# Fitting an antibody to bacilliredoxin BH1716

A glycine wedged between two cysteines marked the site on bacilliredoxin BH1716, from Halalkalibacterium halodurans, that this antibody Fv design covered. All structures and binding outcomes here came from computer prediction, with nothing measured.

Target: MSMHYEDYMRQVVEPMRRELTERGFKELLTPEEVEQYMESAEGTTLVVINSVCGCAAGLARPAAVTSLAHDKHPDHLVTVFAGQEKEATAKMREYLAPNPPSSPSMALFKGKELVHFIPREEIEGAEPEALIRRLAMAYNEHCE

Starting design: VH: QVQLQESGPGLVKPSQTLSLTCSFSGFSLAIFYGEDGWIRQPSGKGLEWLAYIDSNGAALYNPSLKSRLTISKDTSKNQVSLKITSVTAADTAVYFCARADDLAIDYWGQGTLVTVSS VL: DIQMTQSTSSLSASVGDRVTITCRASQRISKSVAWYQQKPGKAVKLLIYYAKYLESGVPSRFSGSGSGTDYTLTISSLQQEDFATYFCQQGFLHPLTFGQGTKLEIK

Folding the sequences together gives this model.
């Protein structure tokens, strides 16, 4: 009997989830959870679109986590995992319109208003310190 | 710019092992993103995925072929390799290496024809 | 496994025609569909991802649509270089699976 590849992948990705959840990110696992959070959101939220991609491992997750040491930082931290919770990710991407789907990516919201977006192509190949500074500057502008 | 290039034997005899190598240029597999893998197209048939190896080095195989397949990567050579044991004429196909993310297969090699014949 | 079905294996058309190629999934796949173009002797080329978004460098005459189980690729005005085989592919669940292809031939 063939193993379901999705079950296999759940075990493989668990450390990638923990990189964020251990640092205060709440995983949104269903489209209902995403909608419930985003429709009631107050203050600022950093959203990480998590991914198995190496640039998520080397850049997006570490930069997101490191940026939280900045004096000004988001009130709330949430994440959806692209390729794993596909329907939750699709729902979150509705709030990122008109930006095309991009994984990994990071978004800063004020309430439901998207105020900063970093797509994969701007993560991929970035210097880590520059990515952290970009997040910190967005926090300076929008978080209080 | 990312480029993928397949290298293979062209002709393989039945019951032998088919070995394929995909060489990557324009980036390093040590900082690779997404999944790299192999897809084949037998003559007169559609595309069939064979195996992927993810960014953590875990392998995912087509279950109908799993017992005969081995995928590996060598980051020092910037290569992904596939072996298929005990080949038959049914393994005659064009073999593509490919890179995918959660959205699509965004890079394909040009393909290499492998013929299994006595 | 999720089956992807392209009911038309071959289609004849002329330069300037509007062409629609359809693809049906055996279950709902949340728009996780990509479309590819294959020409003899050339690498396979990604055209459309996530049902409707154009890959960079793809001409705007290509478009995708659909939801649930039914998806389409449309070429609004065929050019000489568009005669090729077109495949859909689902990315919702592993194993990733492809439609059997639609060969677009010159009339």
């Amino acid at each position: 009997m063939s193993m379901h590849y999705e079950d296999y992948m759940r075990q493989v990705v668990e450390p990638m989830r923990r990189e964020l959840t251990e640092r205060g990110f709440k995983e949104l696992l269903t489209p209902e959870e995403v909608e419930q959070y985003m429709e009631s959101a107050e203050g600022t939220t950093l959203v990480v679109i998590n991914s198995v991609c190496g640039c998520a491992a080397g850049l997006a997750r570490p930069a997101a986590v490191t940026s939280l040491a900045h004096d000004k930082h988001p009130d709330h931290l949430v994440t959806v995992f692209a390729g794993q919770e596909k329907e939750a990710t699709a729902k979150m991407r509705e709030y990122l319109a008109p930006n095309p789907p991009s994984s990994p990516s990071m978004a800063l919201f004020k309430g439901k208003e998207l105020v900063h977006f970093i797509p994969r192509e701007e993560i991929e190949g970035a210097e880590p310190e520059a990515l952290i500074r970009r997040l910190a500057m967005a926090y300076n502008e929008h978080c209080e | 710019q990312v480029q993928l290039q397949e290298s293979g034997p062209g002709l393989v005899k039945p019951s032998q092992t088919l070995s394929l190598t995909c060489s990557f240029s324009g980036f390093s597999l040590a900082i690779f993103y997404g999944e790299d893998g192999w897809i084949r197209q037998p003559s007169g048939k559609g595309l069939e995925w064979l195996a992927y190896i993810d960014s953590n080095g875990a392998a995912l195989y087509n279950p109908s072929l799993k017992s005969r397949l081995t995928i590996s990567k060598d980051t020092s050579k910037n290569q992904v390799s596939l072996k298929i044991t005990s080949v038959t004429a049914a393994d005659t196909a064009v073999y593509f290496c490919a890179r995918a993310d959660d959205l699509a297969i965004d890079y394909w090699g040009q393909g290499t024809l492998v013929t299994v014949s006595s | 496994d999720i089956q992807m079905t392209q009911s038309t294996s071959s289609l004849s058309a002329s330069v300037g025609d509007r062409v629609t190629i359809t693809c049906r999934a055996s279950q709902r796949i949340s728009k996780s569909v990509a479309w590819y173009q294959q020409k003899p002797g050339k690498a396979v080329k990604l055209l459309i991802y996530y049902a409707k978004y154009l890959e960079s460098g793809v001409p705007s005459r290509f478009s995708g649509s659909g939801s649930g189980t039914d998806y389409t690729l449309t070429i609004s005005s065929l050019q000489q270089e568009d005669f090729a085989t077109y495949f859909c592919q689902q990315g919702f669940l592993h194993p990733l699976t492809f439609g059997q292809g639609t060969k677009l031939e010159i009339k």

Numbering ran sequentially along each chain, without an antibody numbering scheme. Residues labelled heavy or light belonged to the antibody, and all others to the target.

At the start, the heavy chain met that glycine, Gly54, and formed salt bridges with Arg93 and Arg120. The light chain reached Lys86, and both chains touched Tyr5 and Pro101. Each step was compared with the parent sequence, the best design up to that point.

## 1. Heavy 32 and 33, light 92

Changing heavy phenylalanine 32 to tyrosine, heavy tyrosine 33 to histidine and light phenylalanine 92 to aspartate was predicted to be deleterious. Heavy His33 lost the tyrosine's contacts with Arg120 and Glu124, while light Asp92 traded packing against Lys86 for a salt bridge. Heavy Tyr32 reached Cys55 and Leu59, apparently too little compensation, and the parent sequence stayed.

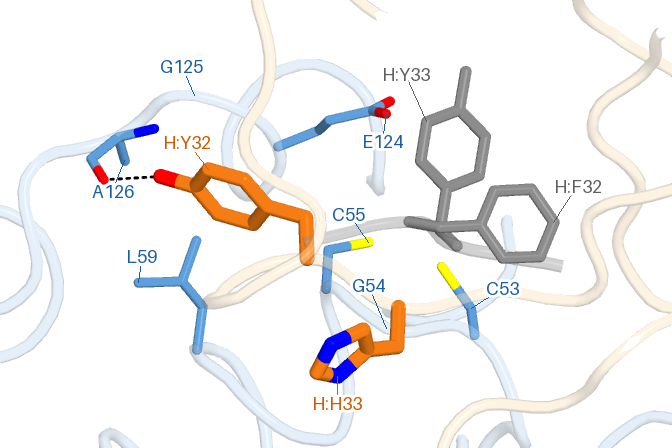
Heavy tyrosine 33 to histidine and phenylalanine 32 to tyrosine near Gly54, Cys55 and Glu124, with old side chains gray, new ones orange and target residues blue. Here and below, any dashes link polar atoms that lie close in one sampled model; a bond that most other predictions lack is treated as absent in the text.

## 2. Heavy 54 and 59

With heavy aspartate 54 to phenylalanine and heavy alanine 59 to threonine, the design was expected to be a stronger binder. The aspartate had only grazed Met9 and Val12, whereas the ring settled against Met9 and Val52, plausibly suiting this greasy patch better than a charge. Heavy Thr59 added a backbone hydrogen bond to Tyr8. Either change could have helped, and both were kept.

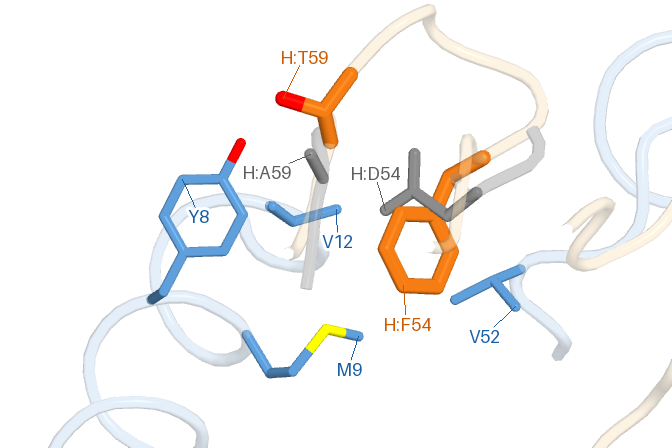
Heavy aspartate 54 to phenylalanine and alanine 59 to threonine, with Tyr8, Met9, Val12 and Val52.

## 3. Heavy 99, light 53

Heavy arginine 99 to histidine, paired with light tyrosine 53 to valine, was predicted to be strongly deleterious and was dropped. The arginine had formed a salt bridge with Glu124, despite lying near the positive Arg120, and the tyrosine had covered Pro100 and Pro101. The variant could not be placed reliably, so either loss may have mattered.

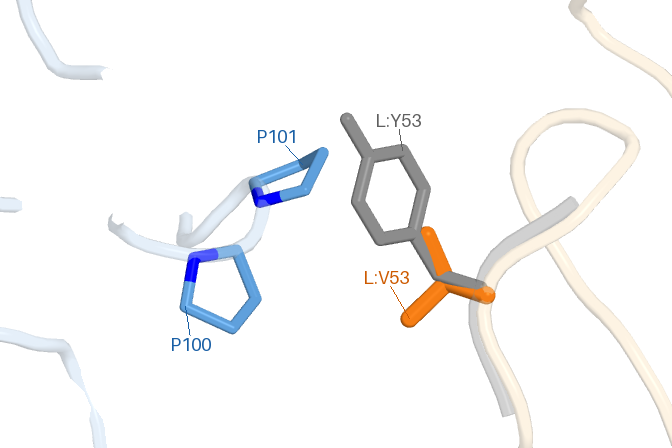
Light tyrosine 53 to valine, with Pro100 and Pro101.

## 4. Heavy 31 and 103

After heavy isoleucine 31 to leucine and heavy leucine 103 to asparagine, the antibody was expected to be a much weaker binder, with no dependable binding geometry. Heavy Ile31 had only brushed Gly54 and Cys55, but heavy Leu103 had rested on Pro101. A polar amide against that nonpolar ring seemed the likelier problem. Neither change survived.

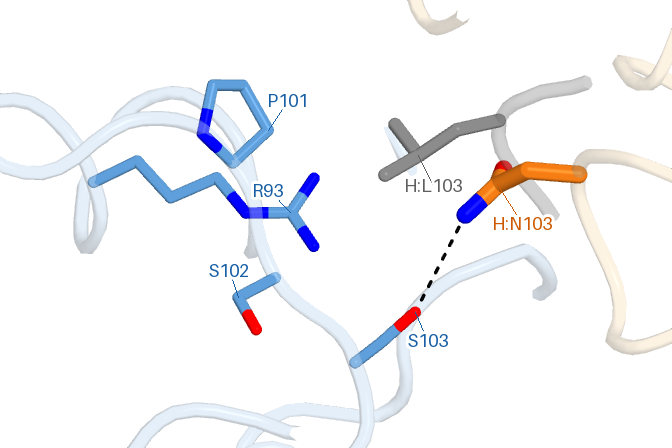
Heavy leucine 103 to asparagine, with Arg93, Pro101, Ser102 and Ser103.

## 5. Heavy 102, light 92

Heavy aspartate 102 to glutamate and light phenylalanine 92 to tyrosine were together predicted to be beneficial, and entered the parent sequence. The longer acid preserved the salt bridge with Arg93, the hydrogen bond to Ser103 and the packing against Ala82 and Gly83. Light Tyr92 still held Lys86 and added packing and a hydrogen bond with Glu87. The pairing left each change's share unknown.

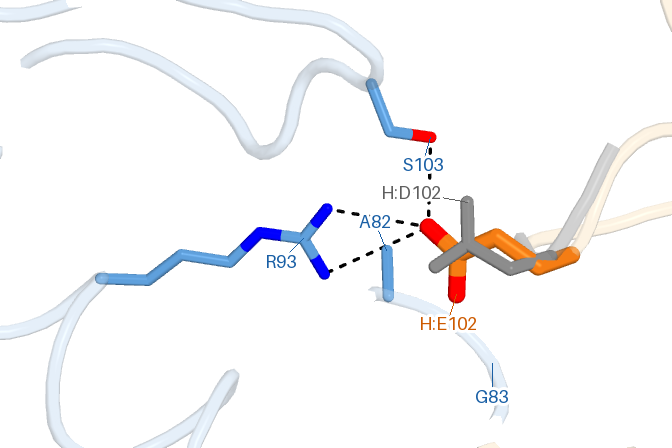
Heavy aspartate 102 to glutamate, with Ala82, Gly83, Arg93 and Ser103.

## 6. Heavy 29

On its own, heavy leucine 29 to phenylalanine was predicted to be slightly beneficial. The leucine had made no lasting contact, while the larger ring reached Leu59. A little extra hydrophobic burial could account for the small gain, and the change was carried forward.

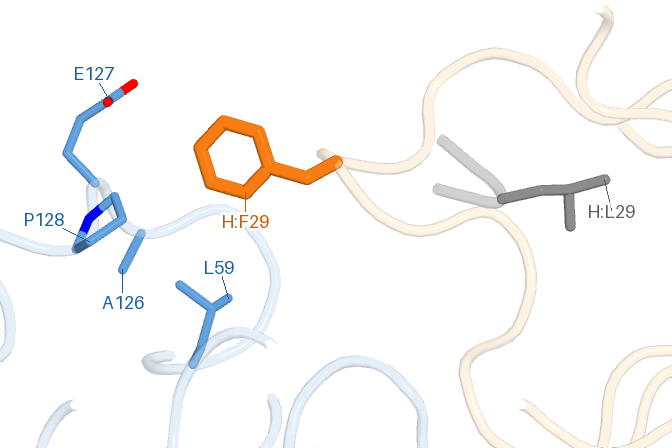
Heavy leucine 29 to phenylalanine near Leu59 and Pro128, with the old binder laid onto the new pose.

## 7. Heavy 59 and 102

Combining heavy threonine 59 to tryptophan with heavy glutamate 102 to isoleucine was predicted to be strongly deleterious. Isoleucine could not reproduce the acid's bonds to Arg93 and Ser103, and the bulky tryptophan may have disturbed the backbone bond to Tyr8. No trustworthy complex emerged, and both were discarded.

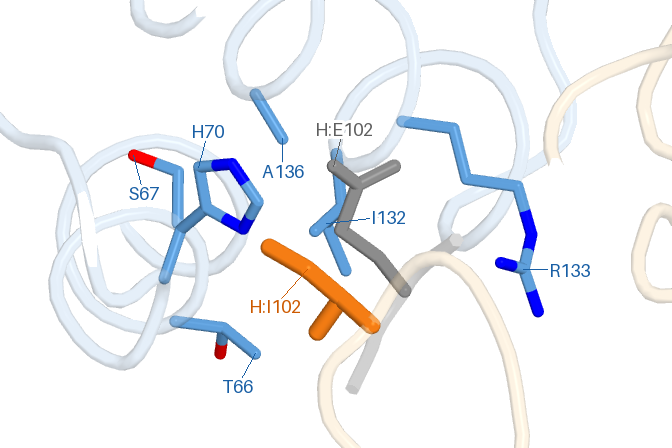
Heavy glutamate 102 to isoleucine near Thr66, His70 and Arg133, with the old binder overlaid on the new pose.

## 8. Heavy 28, light 53

The variant carrying heavy serine 28 to tyrosine and light tyrosine 53 to leucine was expected to be a far weaker binder. Its placement was uncertain, and it was set aside. The serine had lacked a stable contact, whereas light Tyr53 had lain against Pro100 and Pro101. As in step 3, losing an aromatic face over prolines was a plausible cause, though neither step isolated it.

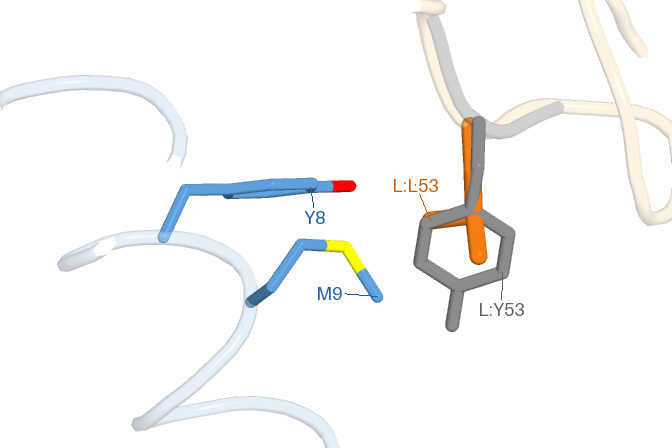
Light tyrosine 53 to leucine near Tyr8 and Met9, with the old binder superimposed on the new pose.

## 9. Heavy 30 and 60

Heavy alanine 30 to serine plus heavy leucine 60 to phenylalanine was predicted to be deleterious, so the parent sequence stood. Heavy position 30 made no steady contact either way. Heavy Phe60 retained Tyr5 and reached Ser2, but neighbouring heavy Thr59 lost its backbone bond to Tyr8. The larger ring may have nudged the loop out of position, despite new contacts elsewhere.

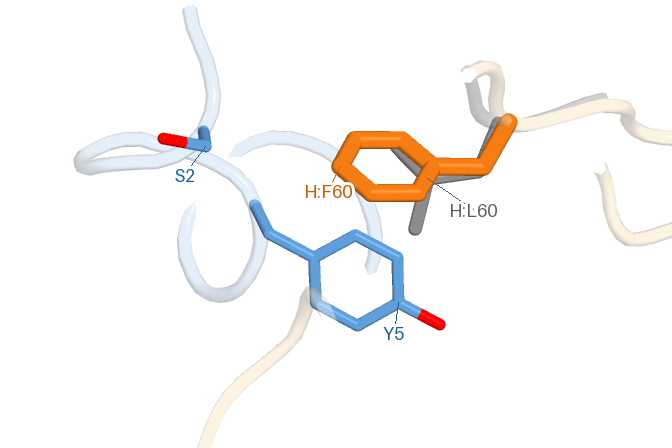
Heavy leucine 60 to phenylalanine, with Ser2 and Tyr5.

## 10. Heavy 29 and 54

Changing heavy phenylalanine 29 to isoleucine and heavy phenylalanine 54 to methionine was predicted to be neutral. Heavy Ile29 let go of Leu59, which heavy Phe32 picked up. Heavy Met54 kept the contact with Met9 and added Val12, suggesting that this patch accepted a flexible hydrophobic side chain as well as a ring. Neither change was adopted.

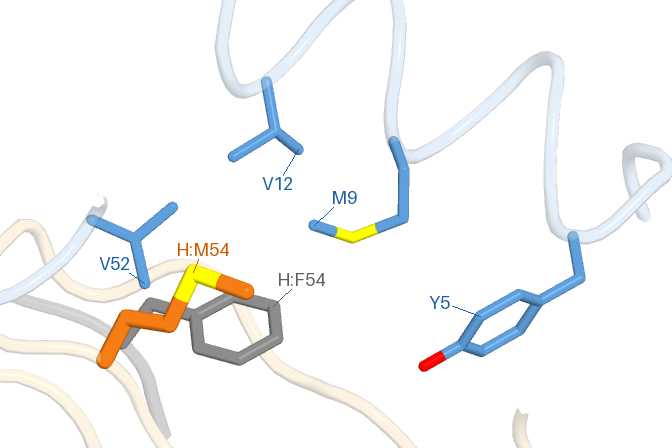
Heavy phenylalanine 54 to methionine, with Tyr5, Met9, Val12 and Val52.

## 11. Light 30, 33 and 94

Light serine 30 to glycine, light valine 33 to leucine and light histidine 94 to tryptophan gave what was expected to be a stronger binder. Light Trp94 lost the histidine's hydrogen bond to Tyr5 but still packed there, offering a broader ring. Heavy Tyr61 gained a backbone bond to Tyr5 and heavy Leu60 reached Tyr8, although heavy Asp106 lost its salt bridge with Arg120. Light Gly30 and light Leu33 had no persistent target contacts but may have shaped their loop. All three were kept.

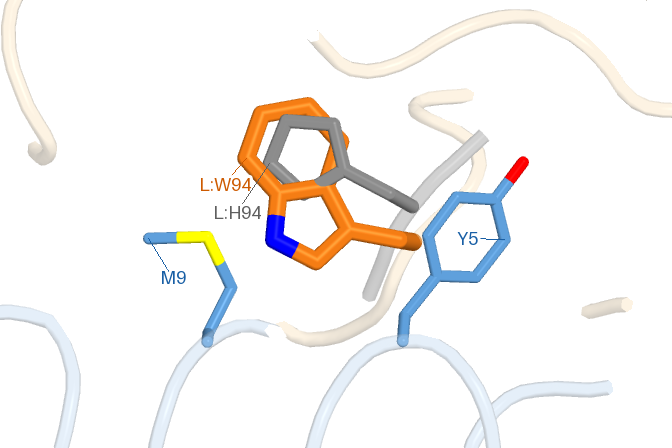
Light histidine 94 to tryptophan, with Tyr5 and Met9.

## 12. Light 92 and 94

Light tyrosine 92 to tryptophan with light tryptophan 94 to leucine was predicted to be neutral, leaving the parent sequence unchanged. Light Trp92 lay against Lys86 and Glu87 without the tyrosine's hydrogen bond to the latter, and light Leu94 still touched Tyr5. Both positions seemed to tolerate alternatives that preserved packing.

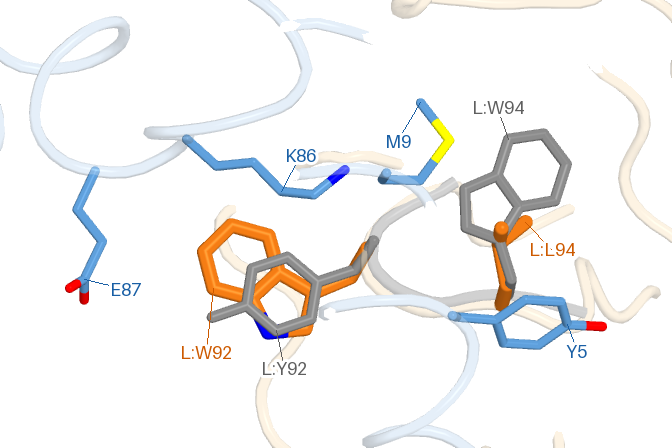
Light tyrosine 92 to tryptophan and tryptophan 94 to leucine, with Tyr5, Met9, Lys86 and Glu87.

## 13. Heavy 29, light 92

With heavy phenylalanine 29 to glycine and light tyrosine 92 to phenylalanine, the design was expected to be a comparable binder and was not retained. Glycine gave up the ring's contacts, by then with Glu124 and Gly125, while heavy Phe32 gained packing around Gly54 and Cys55, perhaps compensating. Light Phe92 held Lys86 but lost the hydrogen bond to Glu87, which appeared dispensable.

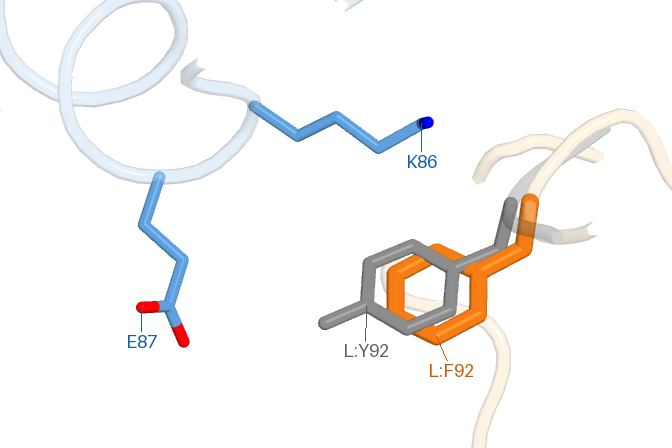
Light tyrosine 92 to phenylalanine, with Lys86 and Glu87.

## 14. Heavy 102

The single change of heavy glutamate 102 to tryptophan was predicted to be strongly deleterious and was rejected. A bulky, uncharged ring replaced the acid that had bonded to Arg93 and Ser103, and no convincing complex remained. This isolated the position's importance, though lost charge and added bulk could both have contributed.

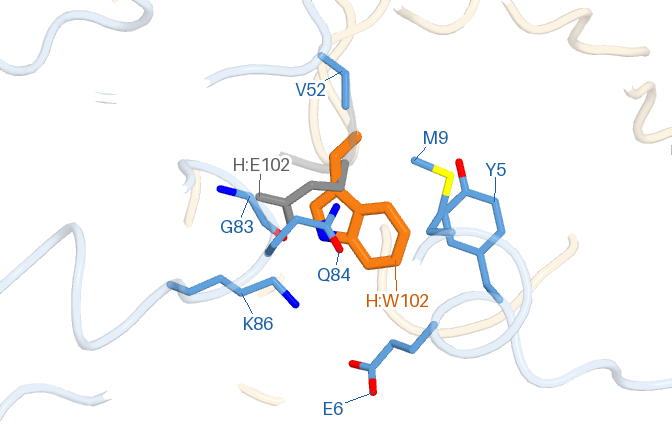
Heavy glutamate 102 to tryptophan near Tyr5, Val52 and Gly83, with the old binder laid onto the new pose.

## 15. Heavy 30, light 31

Together, heavy alanine 30 to serine and light lysine 31 to tyrosine were predicted to be beneficial, and both joined the parent sequence. Their own contacts explained little: neither old residue had engaged the target steadily, nor did the serine, and the tyrosine only skimmed Ala90. However, light Tyr50 gained packing and a hydrogen bond with Arg93. The benefit may have been indirect, perhaps from removing a positive charge near that arginine.

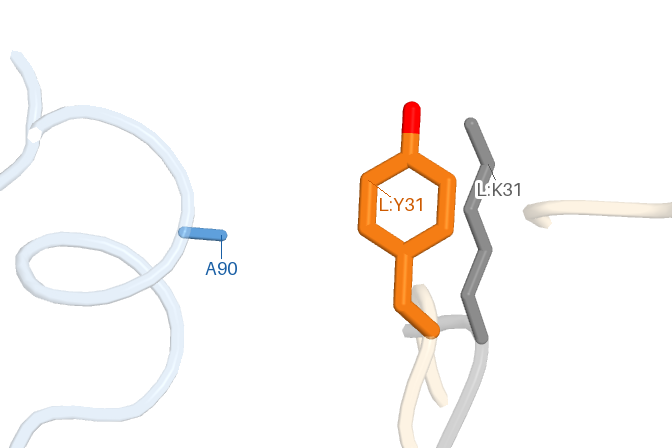
Light lysine 31 to tyrosine, with Ala90.

## 16. Heavy 34 and 35

Heavy glycine 34 to glutamine and heavy glutamate 35 to aspartate were predicted to be neutral as a pair, and were left behind. The glutamine lost the glycine's faint contact with Cys53 and Gly54, while either acid only grazed the loop around Val52. Heavy Tyr33 gained a backbone bond to Cys55 as heavy Ser55 lost its bond to Val52, possibly an even trade.

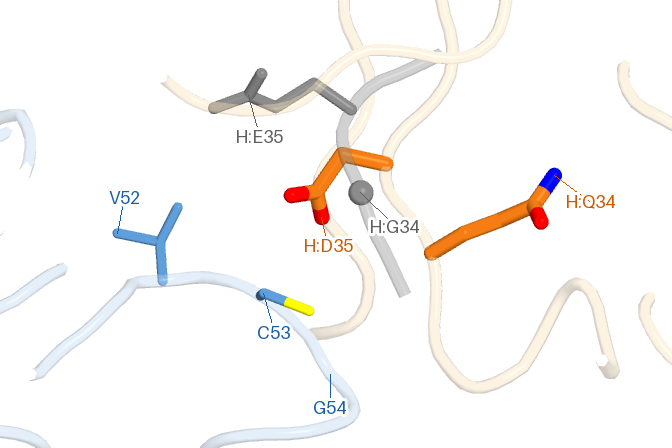
Heavy glutamate 35 to aspartate and glycine 34 to glutamine, with Val52, Cys53 and Gly54.

## 17. Heavy 32, light 92 and 94

After heavy phenylalanine 32 to serine, light tyrosine 92 to phenylalanine and light tryptophan 94 to tyrosine, the antibody was expected to be a similar binder. Heavy Ser32 lost the backbone bond to Gly54, and light Phe92 released Glu87. The light chain's new rings still covered Lys86 and Tyr5, which may have sufficed. The parent sequence remained in place.

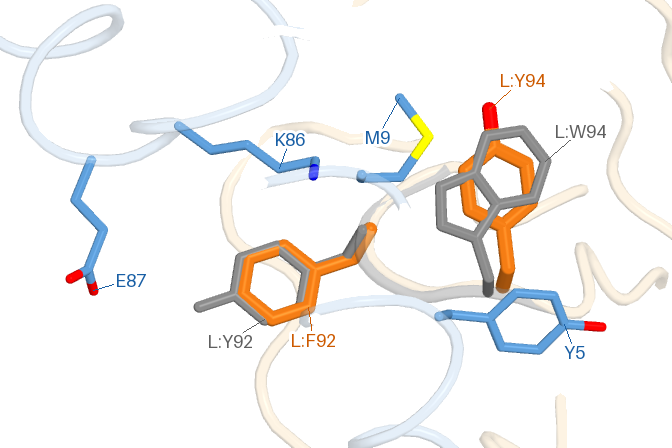
Light tyrosine 92 to phenylalanine and tryptophan 94 to tyrosine, with Tyr5, Met9, Lys86 and Glu87.

## 18. Heavy 32 and 102

Heavy phenylalanine 32 to threonine alongside heavy glutamate 102 to tryptophan was predicted to be strongly deleterious, and neither was kept. The old residues had bonded to Gly54 and to Arg93 and Ser103, respectively, but the variant found no reliable placement. The tryptophan alone had done similar damage in step 14, so the threonine's effect was unreadable.

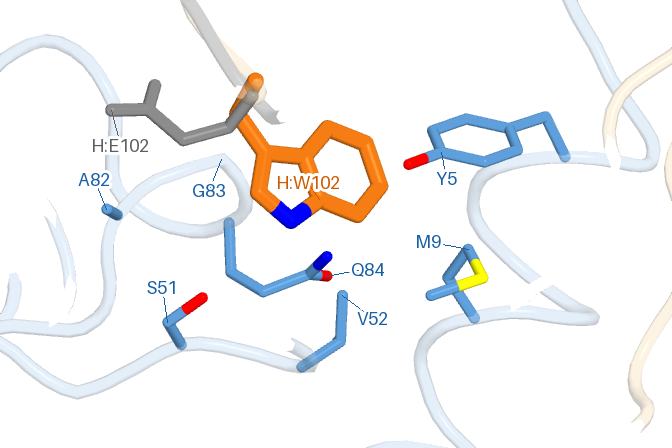
Heavy glutamate 102 to tryptophan, with Val52, Ala82, Gly83 and Gln84.

## What the target wanted from a binder

The best design came from step 15 and was expected to be a much stronger binder than the start, with a confidently modelled interface. It carried heavy Phe29, Ser30, Phe54, Thr59 and Glu102, and light Gly30, Tyr31, Leu33, Tyr92 and Trp94.

Final design: VH: QVQLQESGPGLVKPSQTLSLTCSFSGFSFSIFYGEDGWIRQPSGKGLEWLAYIFSNGATLYNPSLKSRLTISKDTSKNQVSLKITSVTAADTAVYFCARADELAIDYWGQGTLVTVSS VL: DIQMTQSTSSLSASVGDRVTITCRASQRIGYSLAWYQQKPGKAVKLLIYYAKYLESGVPSRFSGSGSGTDYTLTISSLQQEDFATYFCQQGYLWPLTFGQGTKLEIK

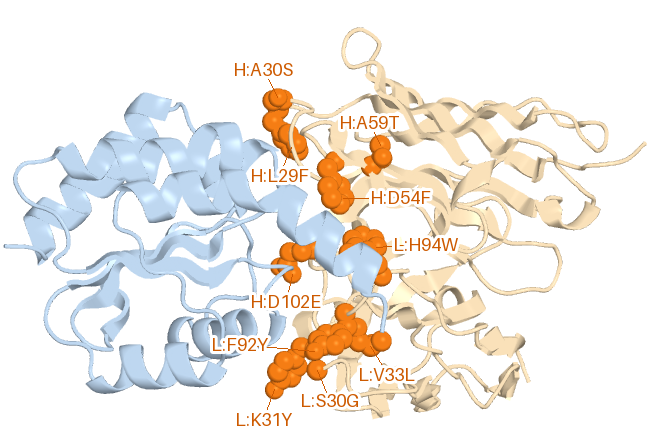
The whole final complex, with the target pale blue, the binder pale orange and side chains that differ from the start as orange spheres.

The predictions most clearly favored an acid at heavy 102, facing Arg93 and Ser103. They also favored nonpolar cover for the Pro100 and Pro101 loop, from aromatic light Tyr53 and from heavy Leu103, although that evidence came from paired changes. The salt bridge from heavy Asp101 to Arg120 persisted but was never tested.

Along the helix bearing Tyr5, Tyr8 and Met9, the favored designs had a hydrophobic residue at heavy 54, leucine at heavy 60 and backbone hydrogen bonds on either side of that leucine. Tryptophan, tyrosine or leucine at light 94 could cover Tyr5, and phenylalanine, tyrosine or tryptophan at light 92 could cover Lys86. Heavy 29 and 32, in the loop facing the cysteines, were more forgiving.

The changes to avoid, according to the predictions, were replacing the heavy 102 acid with a hydrophobic side chain and, less certainly, removing the ring at light 53, making heavy 103 polar or enlarging heavy 60.